Side-chain requirements of a minibinder for bacterial dimethyladenosine transferase

The site considered here on bacterial dimethyladenosine transferase posed a mixed chemical problem. Aromatic and aliphatic side chains lay among polar strand residues and several positive charges, so a binder had to cover nonpolar surface while accommodating groups that are costly to remove from water.

The target sequence was: MDRDARGRALAHPHERRWPTRPDPRLITDTPAAVVFRQRLESPVSVKIISDSRVLPFPADVIFDVLASPAGHVEMDGSGTVRGVASGPERLRDGARFKMKMRIGVPYQMSSTVKEFEENRRIAWAHVGGHRWRYELEEVGGGTMVTESFDWSTSLAPRFIEMVGYPERHKANLQKTLERLEEVVANRQA

The starting design, a 64-residue minibinder, was: SEEDERRLRELRRLIEEGIARLKRRLAAQRGPVSPAEAAEYVRQYRFWVYSEIDLKRERLEAAQ

The predicted pose of the binder on its target:
Amino acid sequence: MDRDARGRALAHPHERRWPTRPDPRLITDTPAAVVFRQRLESPVSVKIISDSRVLPFPADVIFDVLASPAGHVEMDGSGTVRGVASGPERLRDGARFKMKMRIGVPYQMSSTVKEFEENRRIAWAHVGGHRWRYELEEVGGGTMVTESFDWSTSLAPRFIEMVGYPERHKANLQKTLERLEEVVANRQA
Amino acid sequence: SEEDERRLRELRRLIEEGIARLKRRLAAQRGPVSPAEAAEYVRQYRFWVYSEIDLKRERLEAAQ
Repeated sequence: MDRDARGRALAHPHERRWPTRPDPRLITDTPAAVVFRQRLESPVSVKIISDSRVLPFPADVIFDVLASPAGHVEMDGSGTVRGVASGPERLRDGARFKMKMRIGVPYQMSSTVKEFEENRRIAWAHVGGHRWRYELEEVGGGTMVTESFDWSTSLAPRFIEMVGYPERHKANLQKTLERLEEVVANRQA
Repeated sequence: SEEDERRLRELRRLIEEGIARLKRRLAAQRGPVSPAEAAEYVRQYRFWVYSEIDLKRERLEAAQ
């Protein structure tokens, strides 16, 4: 149950749930369904790592940081994200933004929001195609925030693995969540 | 070392495959991407992947 401080966005009628999915046996009886089913059932390597933290704040103030390119600069503990080069002050689904980066030398990196559900979920990908995803669930004591690094969508998943990118990010997931908590706390102060 | 050189050659091969995939994805994308924007995305990708290789090499050397 959501907090009372939110304005009411009512009208989730039961009838908006539409018909159940087709019977799988009906799908397998057609050539197109067989091809579609084979693609859906192809092995997909699990290429995601995650960590979670309960932050003692409502989801909306946490999400405001995540939906803000300036917020990304504040929560970055690595020193790699140096500023915002372009983009909206607040992100929305499909928004494009560009960050000033530094790995040895300065450069810029373009990103696109790939997943967006207000106060619930946001994910973005830079040109490499892998995604950073945050998922928020209000719980007792605050909001559980799950950070995921997902490289199943990468242009070169084996490259990602060979340079040790997942291992490096796994070590940093909790640090980033701790930084996020600090940024939210400072904004609320 | 010879093993490190083999790994670097494979990483470079994967990079060129990734660049080819990026170009195909940009060409097939719905919504316009100007030629200048497409070229910028390729430059960003190339810079990023070679920077990651350099970081990997530095870390391997420091661990020795």

Two binder helices faced the site, and each trial applied its edits to the current lead, initially the starting design. All structures and effects on binding came from computation, and none was measured.

Trial 1. L11E+E40H was predicted to be strongly deleterious. Binder Leu11, on the first helix, had rested against target Phe159 and Met162, while binder Glu40, on the second, had formed a salt bridge with target Lys98. The variant could not be placed reliably. A carboxylate on nonpolar surface and a lost ion pair were both plausible causes.

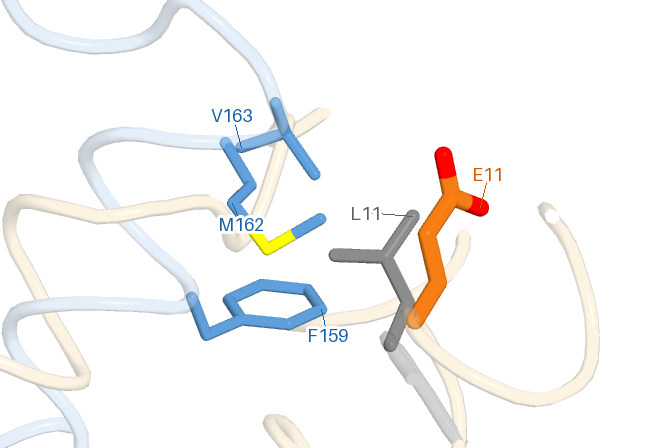
L11E overlaid on the earlier pose, with the old side chain in gray, the new one in orange, and target Phe159, Met162 and Val163 in blue. Throughout, dashed lines are the polar contacts of just the one model drawn; a bond that most other predictions lack is treated as absent in the text.

Trial 2. With L11R+L14M, predicted affinity decreased sharply. The two binder leucines had together covered target Arg158, Phe159 and Met162, and no dependable binding mode remained. Methionine preserved nonpolar character, making the charge at position 11 the likelier liability, although the edits were not separated.

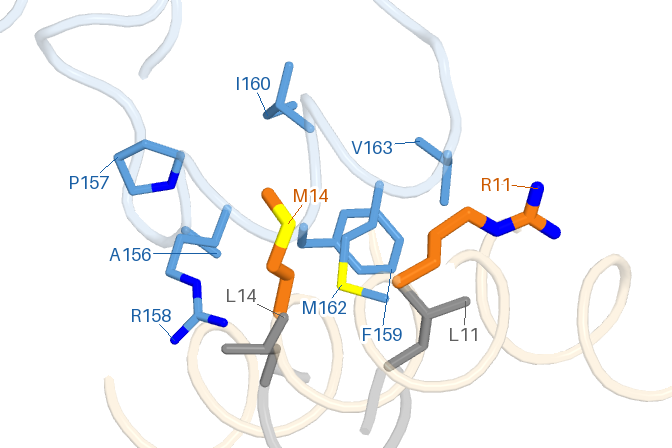
L11R+L14M superimposed on the earlier pose near target Arg158, Phe159 and Met162.

Trial 3. W48F alone was predicted to be highly damaging. Binder Trp48, on the second helix, had contacted target Met109, His126, His130, Ile160 and Tyr165. The smaller ring gave no convincing complex, suggesting that the starting interface depended on the broad reach of the indole.

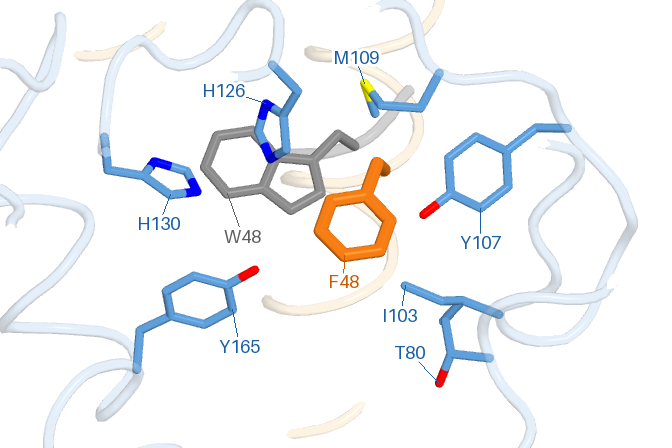
W48F overlaid on the earlier pose among target Met109, His126, His130 and Tyr165.

Trial 4. Y45L+W48F likewise caused a large decrease in predicted affinity. Binder Tyr45 had lain against target loop residues Val127, Gly128 and Leu155, and the variant's position was unresolved. Since W48F was already damaging in this background, the trial showed only that Leu45 did not rescue it.

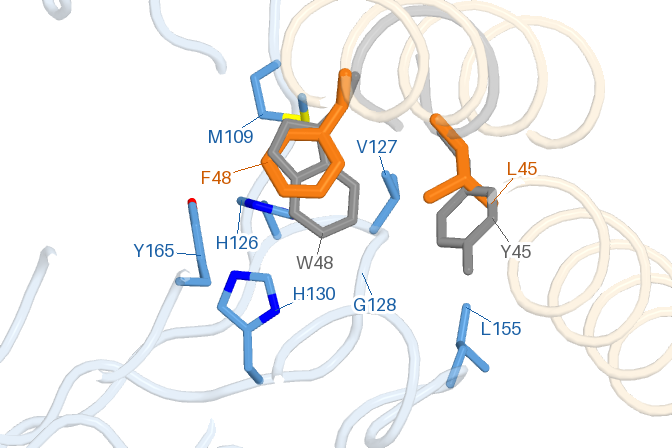
Y45L+W48F on the earlier pose, with target Met109, His126, Val127 and Leu155.

Trial 5. Q29F was predicted to be severely deleterious. Binder Gln29, late in the first helix, had only grazed target Arg96, yet phenylalanine left no trustworthy placement. So marginal a contact did not explain the loss.

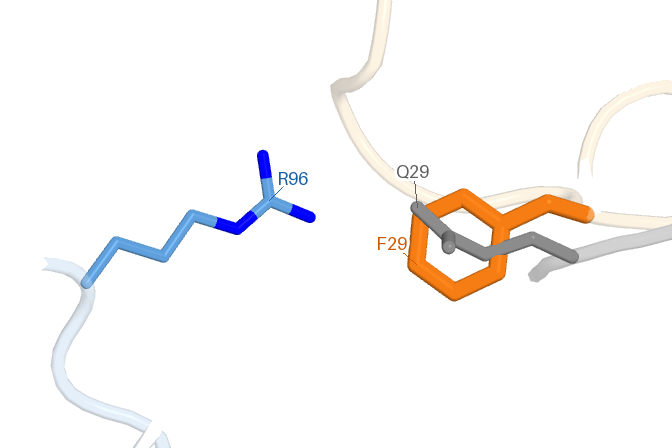
Q29F superimposed on the earlier pose beside target Arg96.

Trial 6. After E37W, predicted affinity fell steeply. Binder Glu37, on the second helix, had made glancing contact with target Arg96, and the variant had no reliable bound arrangement. Lost charge attraction or added bulk might have contributed, but the contacts offered little evidence.

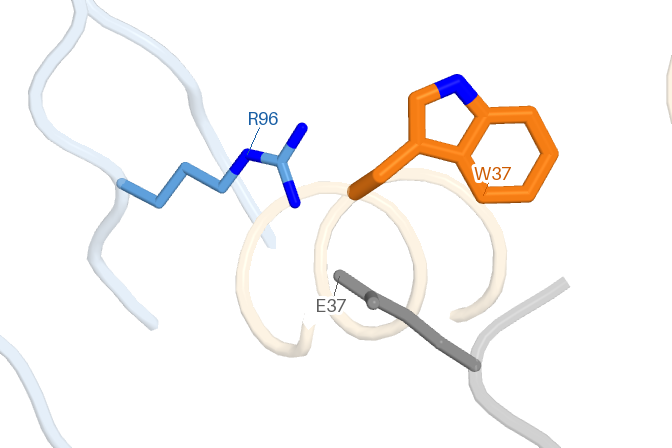
E37W overlaid on the earlier pose beside target Arg96.

Trial 7. L11V+L14K was predicted to be very damaging. No credible complex replaced the packing of these binder leucines around target Phe159. Valine is shorter and less suited to helices, and lysine would have brought positive charge toward target Arg158, so either edit could have been responsible.

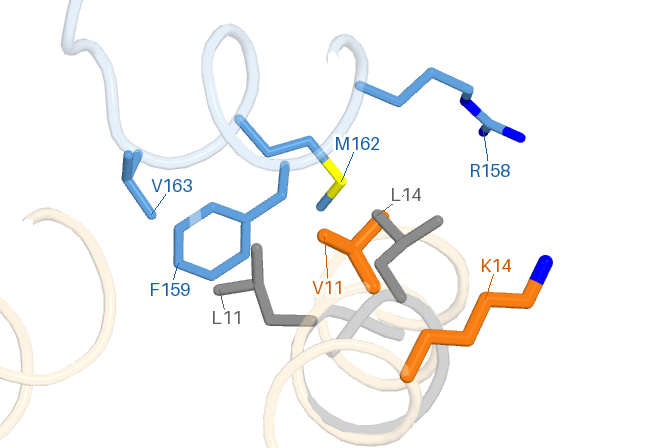
L11V+L14K on the earlier pose, with target Arg158, Phe159, Met162 and Val163.

Trial 8. Q44I+L55Y greatly decreased predicted affinity. On the second helix, binder Gln44 had contacted target Gln108 and Met109 and hydrogen-bonded to the backbone and side chain of target Ser110, whereas binder Leu55 had scarcely reached target Arg168. The variant could not be positioned with confidence. Isoleucine's inability to form those hydrogen bonds offered one explanation, without excluding an effect of Tyr55.

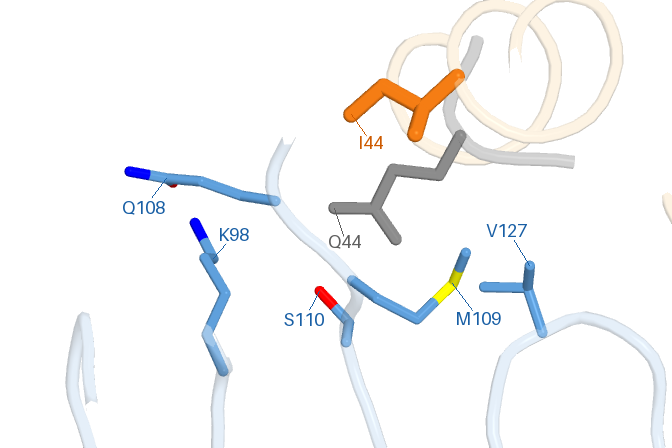
Q44I overlaid on the earlier pose near target Gln108, Met109 and Ser110.

Trial 9. P32I was predicted to be beneficial, and the variant became the current lead. Binder Pro32, in the loop between the helices, had made no persistent target contact, and Ile32 merely brushed target Arg96. This hardly accounted for the gain, which might instead have reflected release of proline's backbone constraint.

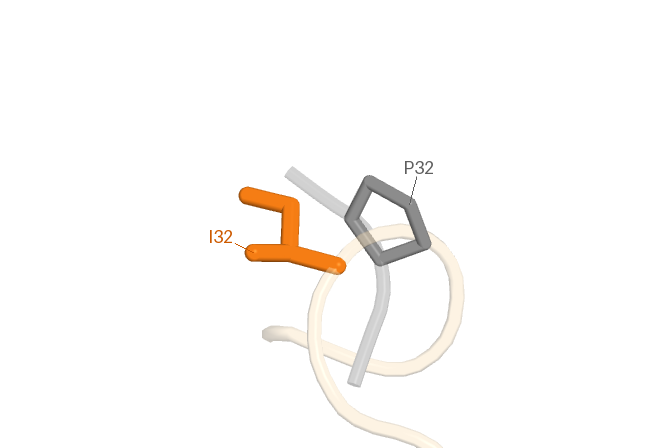
P32I in close-up, with no target residue near enough to be drawn.

Trial 10. For I15Y+L22E, the predicted effect was strongly deleterious. On the first helix, binder Ile15 had met target Phe159, and binder Leu22 had met target Leu155. No well-defined complex emerged, possibly because tyrosine crowded the first contact or glutamate placed a charge in the second.

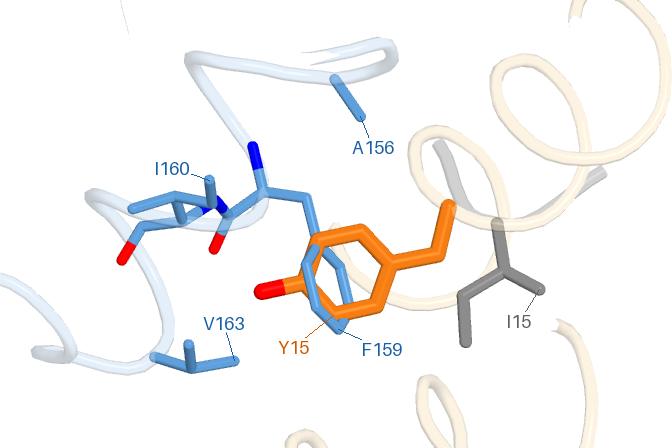
I15Y superimposed on the earlier pose near target Ala156, Phe159, Ile160 and Val163.

Trial 11. R7L+V49L increased predicted affinity, and both edits joined P32I in the current lead. Binder Arg7, on the first helix, had only skimmed target Met162, whereas Leu7 packed against it. On the second helix, Leu49 retained valine's contact with target Phe159, while binder Trp48 lost contact with target Ile160. Better nonpolar coverage of the target helix was a reasonable interpretation, though neither edit could be credited alone.

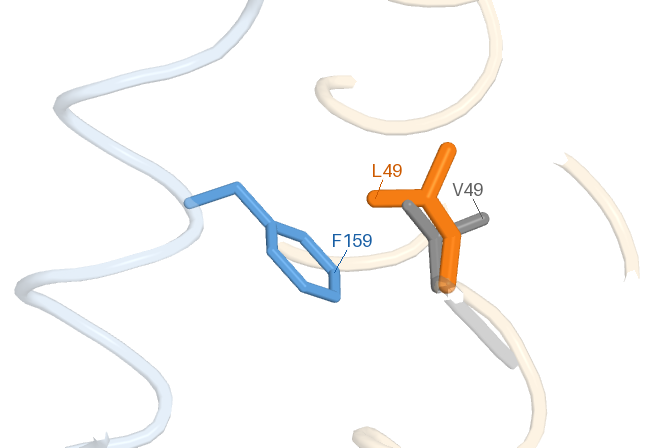
V49L beside target Phe159.

Trial 12. Y41T+K56D was predicted to be deleterious. On the second helix, binder Tyr41 had touched target Ser110 and Val127, but Thr41 kept only Val127; binder Asp56, like the lysine, contacted target Val163. The binder shifted, separating its Leu7, Arg13 and Glu40 from target Met162, Arg158 and Lys98, respectively. The lost packing and salt bridge probably outweighed any relief of repulsion between the arginines.

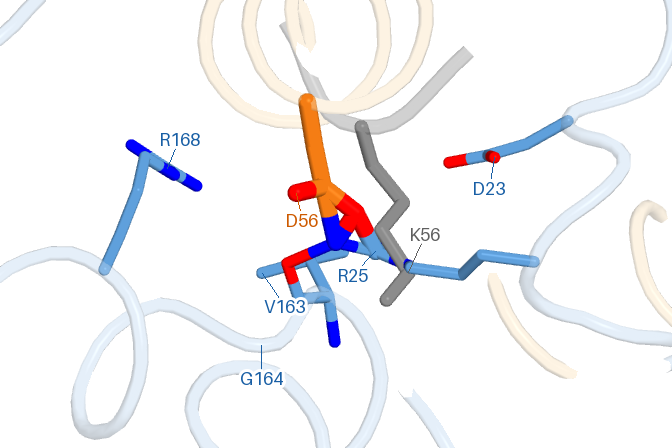
K56D near target Val163, Gly164 and Arg168, with the old binder overlaid on the new pose.

Trial 13. With R21L+Q44M, predicted affinity dropped drastically. Binder Arg21, on the first helix, had lain against target Leu155 and hydrogen-bonded to its backbone, while binder Gln44 had bonded to target Ser110. The variant lacked a dependable placement, perhaps because neither nonpolar replacement could reproduce these bonds.

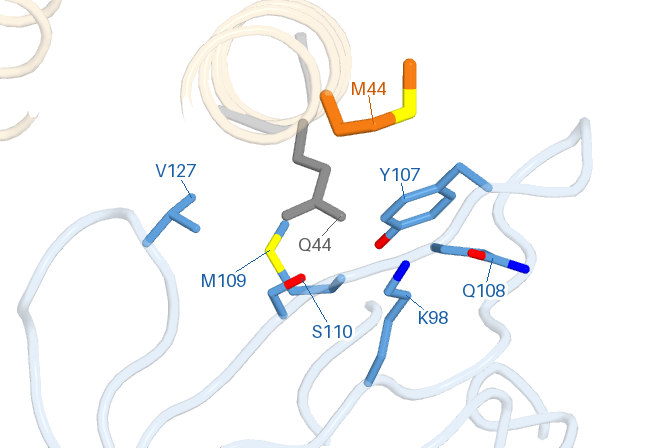
Q44M on the earlier pose, with target Gln108, Met109 and Ser110.

Trial 14. L11M+Q44L was predicted to be highly damaging. Binder Met11 retained target Phe159 and Met162 but not Val163, and binder Leu44 only grazed target Gln108, Ser110 and Val127, without glutamine's hydrogen bonds. Binder Arg21 and Lys56 also stopped packing against target Leu155 and Val163, respectively. Binder Trp48 regained target Ile160 and, like binder Glu52, acquired a hydrogen bond to target Tyr165, but this did not compensate. The result again suggested a polar requirement at position 44, which was never edited alone.

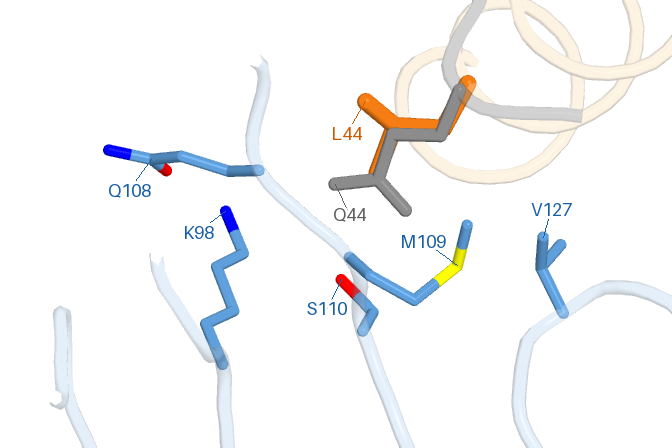
Q44L near target Gln108, Met109, Ser110 and Val127.

Trial 15. R13S+E40Y was predicted to be neutral and was not carried forward. Binder Arg13, on the first helix, had sat near the like charge of target Arg158, whereas Ser13 made no lasting contact. Binder Tyr40 exchanged the salt bridge to target Lys98 for packing against it and a hydrogen bond to target Gln108, whose backbone also bonded to binder Gln44. Gains and losses may have cancelled.

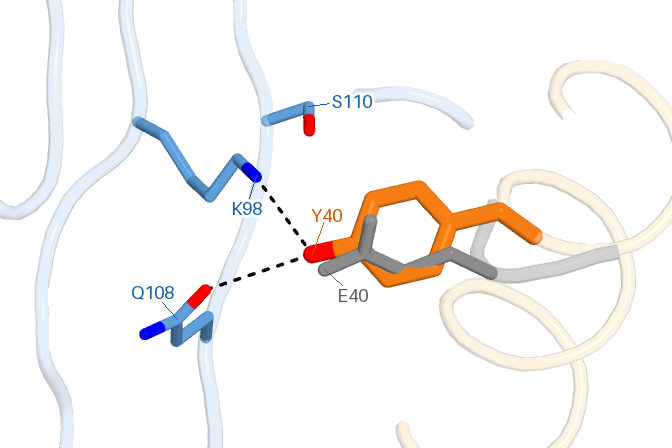
E40Y beside target Lys98, Gln108 and Ser110.

Trial 16. R25L+W48F left predicted affinity about the same, and the current lead was retained. Binder Arg25, on the first helix, had lain near target Lys114, while Leu25 had no stable target partner. Binder Phe48 kept target His126, His130 and Tyr165 but lost Met109, and binder Tyr45 gained contact with target His126. The contrast with trial 3 suggested that the retained edits, the removal of charge repulsion, or both made the smaller ring acceptable.

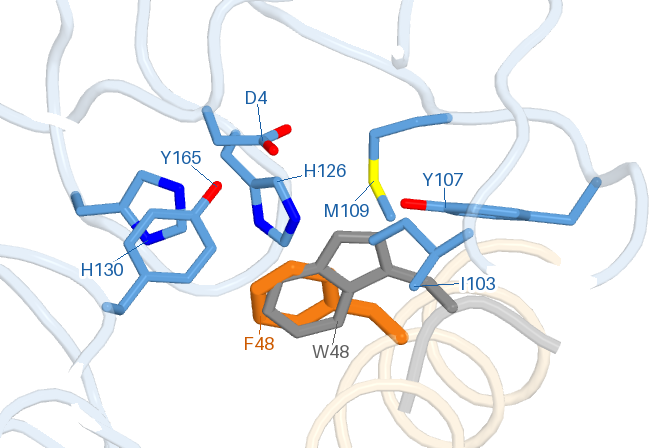
W48F among target Met109, His126, His130 and Tyr165.

Trial 17. F47M was predicted to be tolerated, without displacing the current lead. Binder Phe47, on the second helix, had covered target Val105 and Tyr107, whereas Met47 reached only Tyr107. New contacts from binder Leu22 to target Val127 and binder Ser51 to target Ile103 may have offset both this reduction and the loss of binder Glu40's salt bridge with target Lys98.

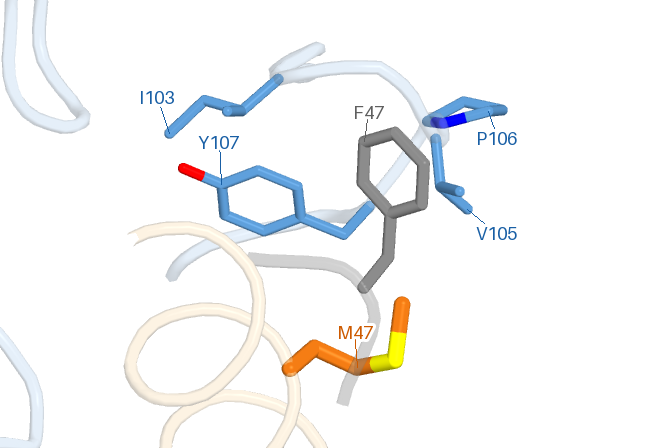
F47M near target Ile103, Val105 and Tyr107.

The best design overall arose in trial 11 and carried R7L+P32I+V49L. Its interface was modelled with confidence, and its predicted binding was far better than that of the starting design.

Its sequence was: SEEDERLLRELRRLIEEGIARLKRRLAAQRGIVSPAEAAEYVRQYRFWLYSEIDLKRERLEAAQ

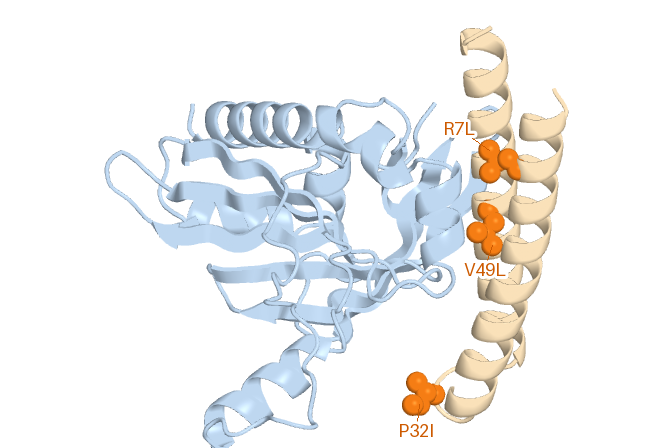
The whole final complex, with the target in pale blue, the binder in pale orange, and the side chains altered by R7L+P32I+V49L as orange spheres.

Taken together, the predictions favored nonpolar coverage of target Phe159, Met162 and Val163, supplied by binder leucines at 7, 11, 14 and 49 and isoleucines at 15 and 53. They also favored keeping the hydrogen bonds from binder Gln44 to target Ser110 and, less certainly, from binder Arg21 to the backbone of target Leu155. Binder Tyr41, Tyr45 and Trp48 provided aromatic packing around target His126 and Val127, while binder glutamates at 10, 37, 40 and 52 paired with target Arg158, Arg96, Lys98 and Arg168, respectively. Isoleucine was preferred to proline at binder position 32, and positions 13, 40 and 47 allowed some variation.

Although paired edits left many individual effects uncertain, the predictions argued against charges at binder positions 11, 14 and 22, nonpolar replacements for Gln44, and bulky aromatic residues at 29 and 37. Tryptophan remained the safer choice at 48, where tolerance of phenylalanine depended on the rest of the binder.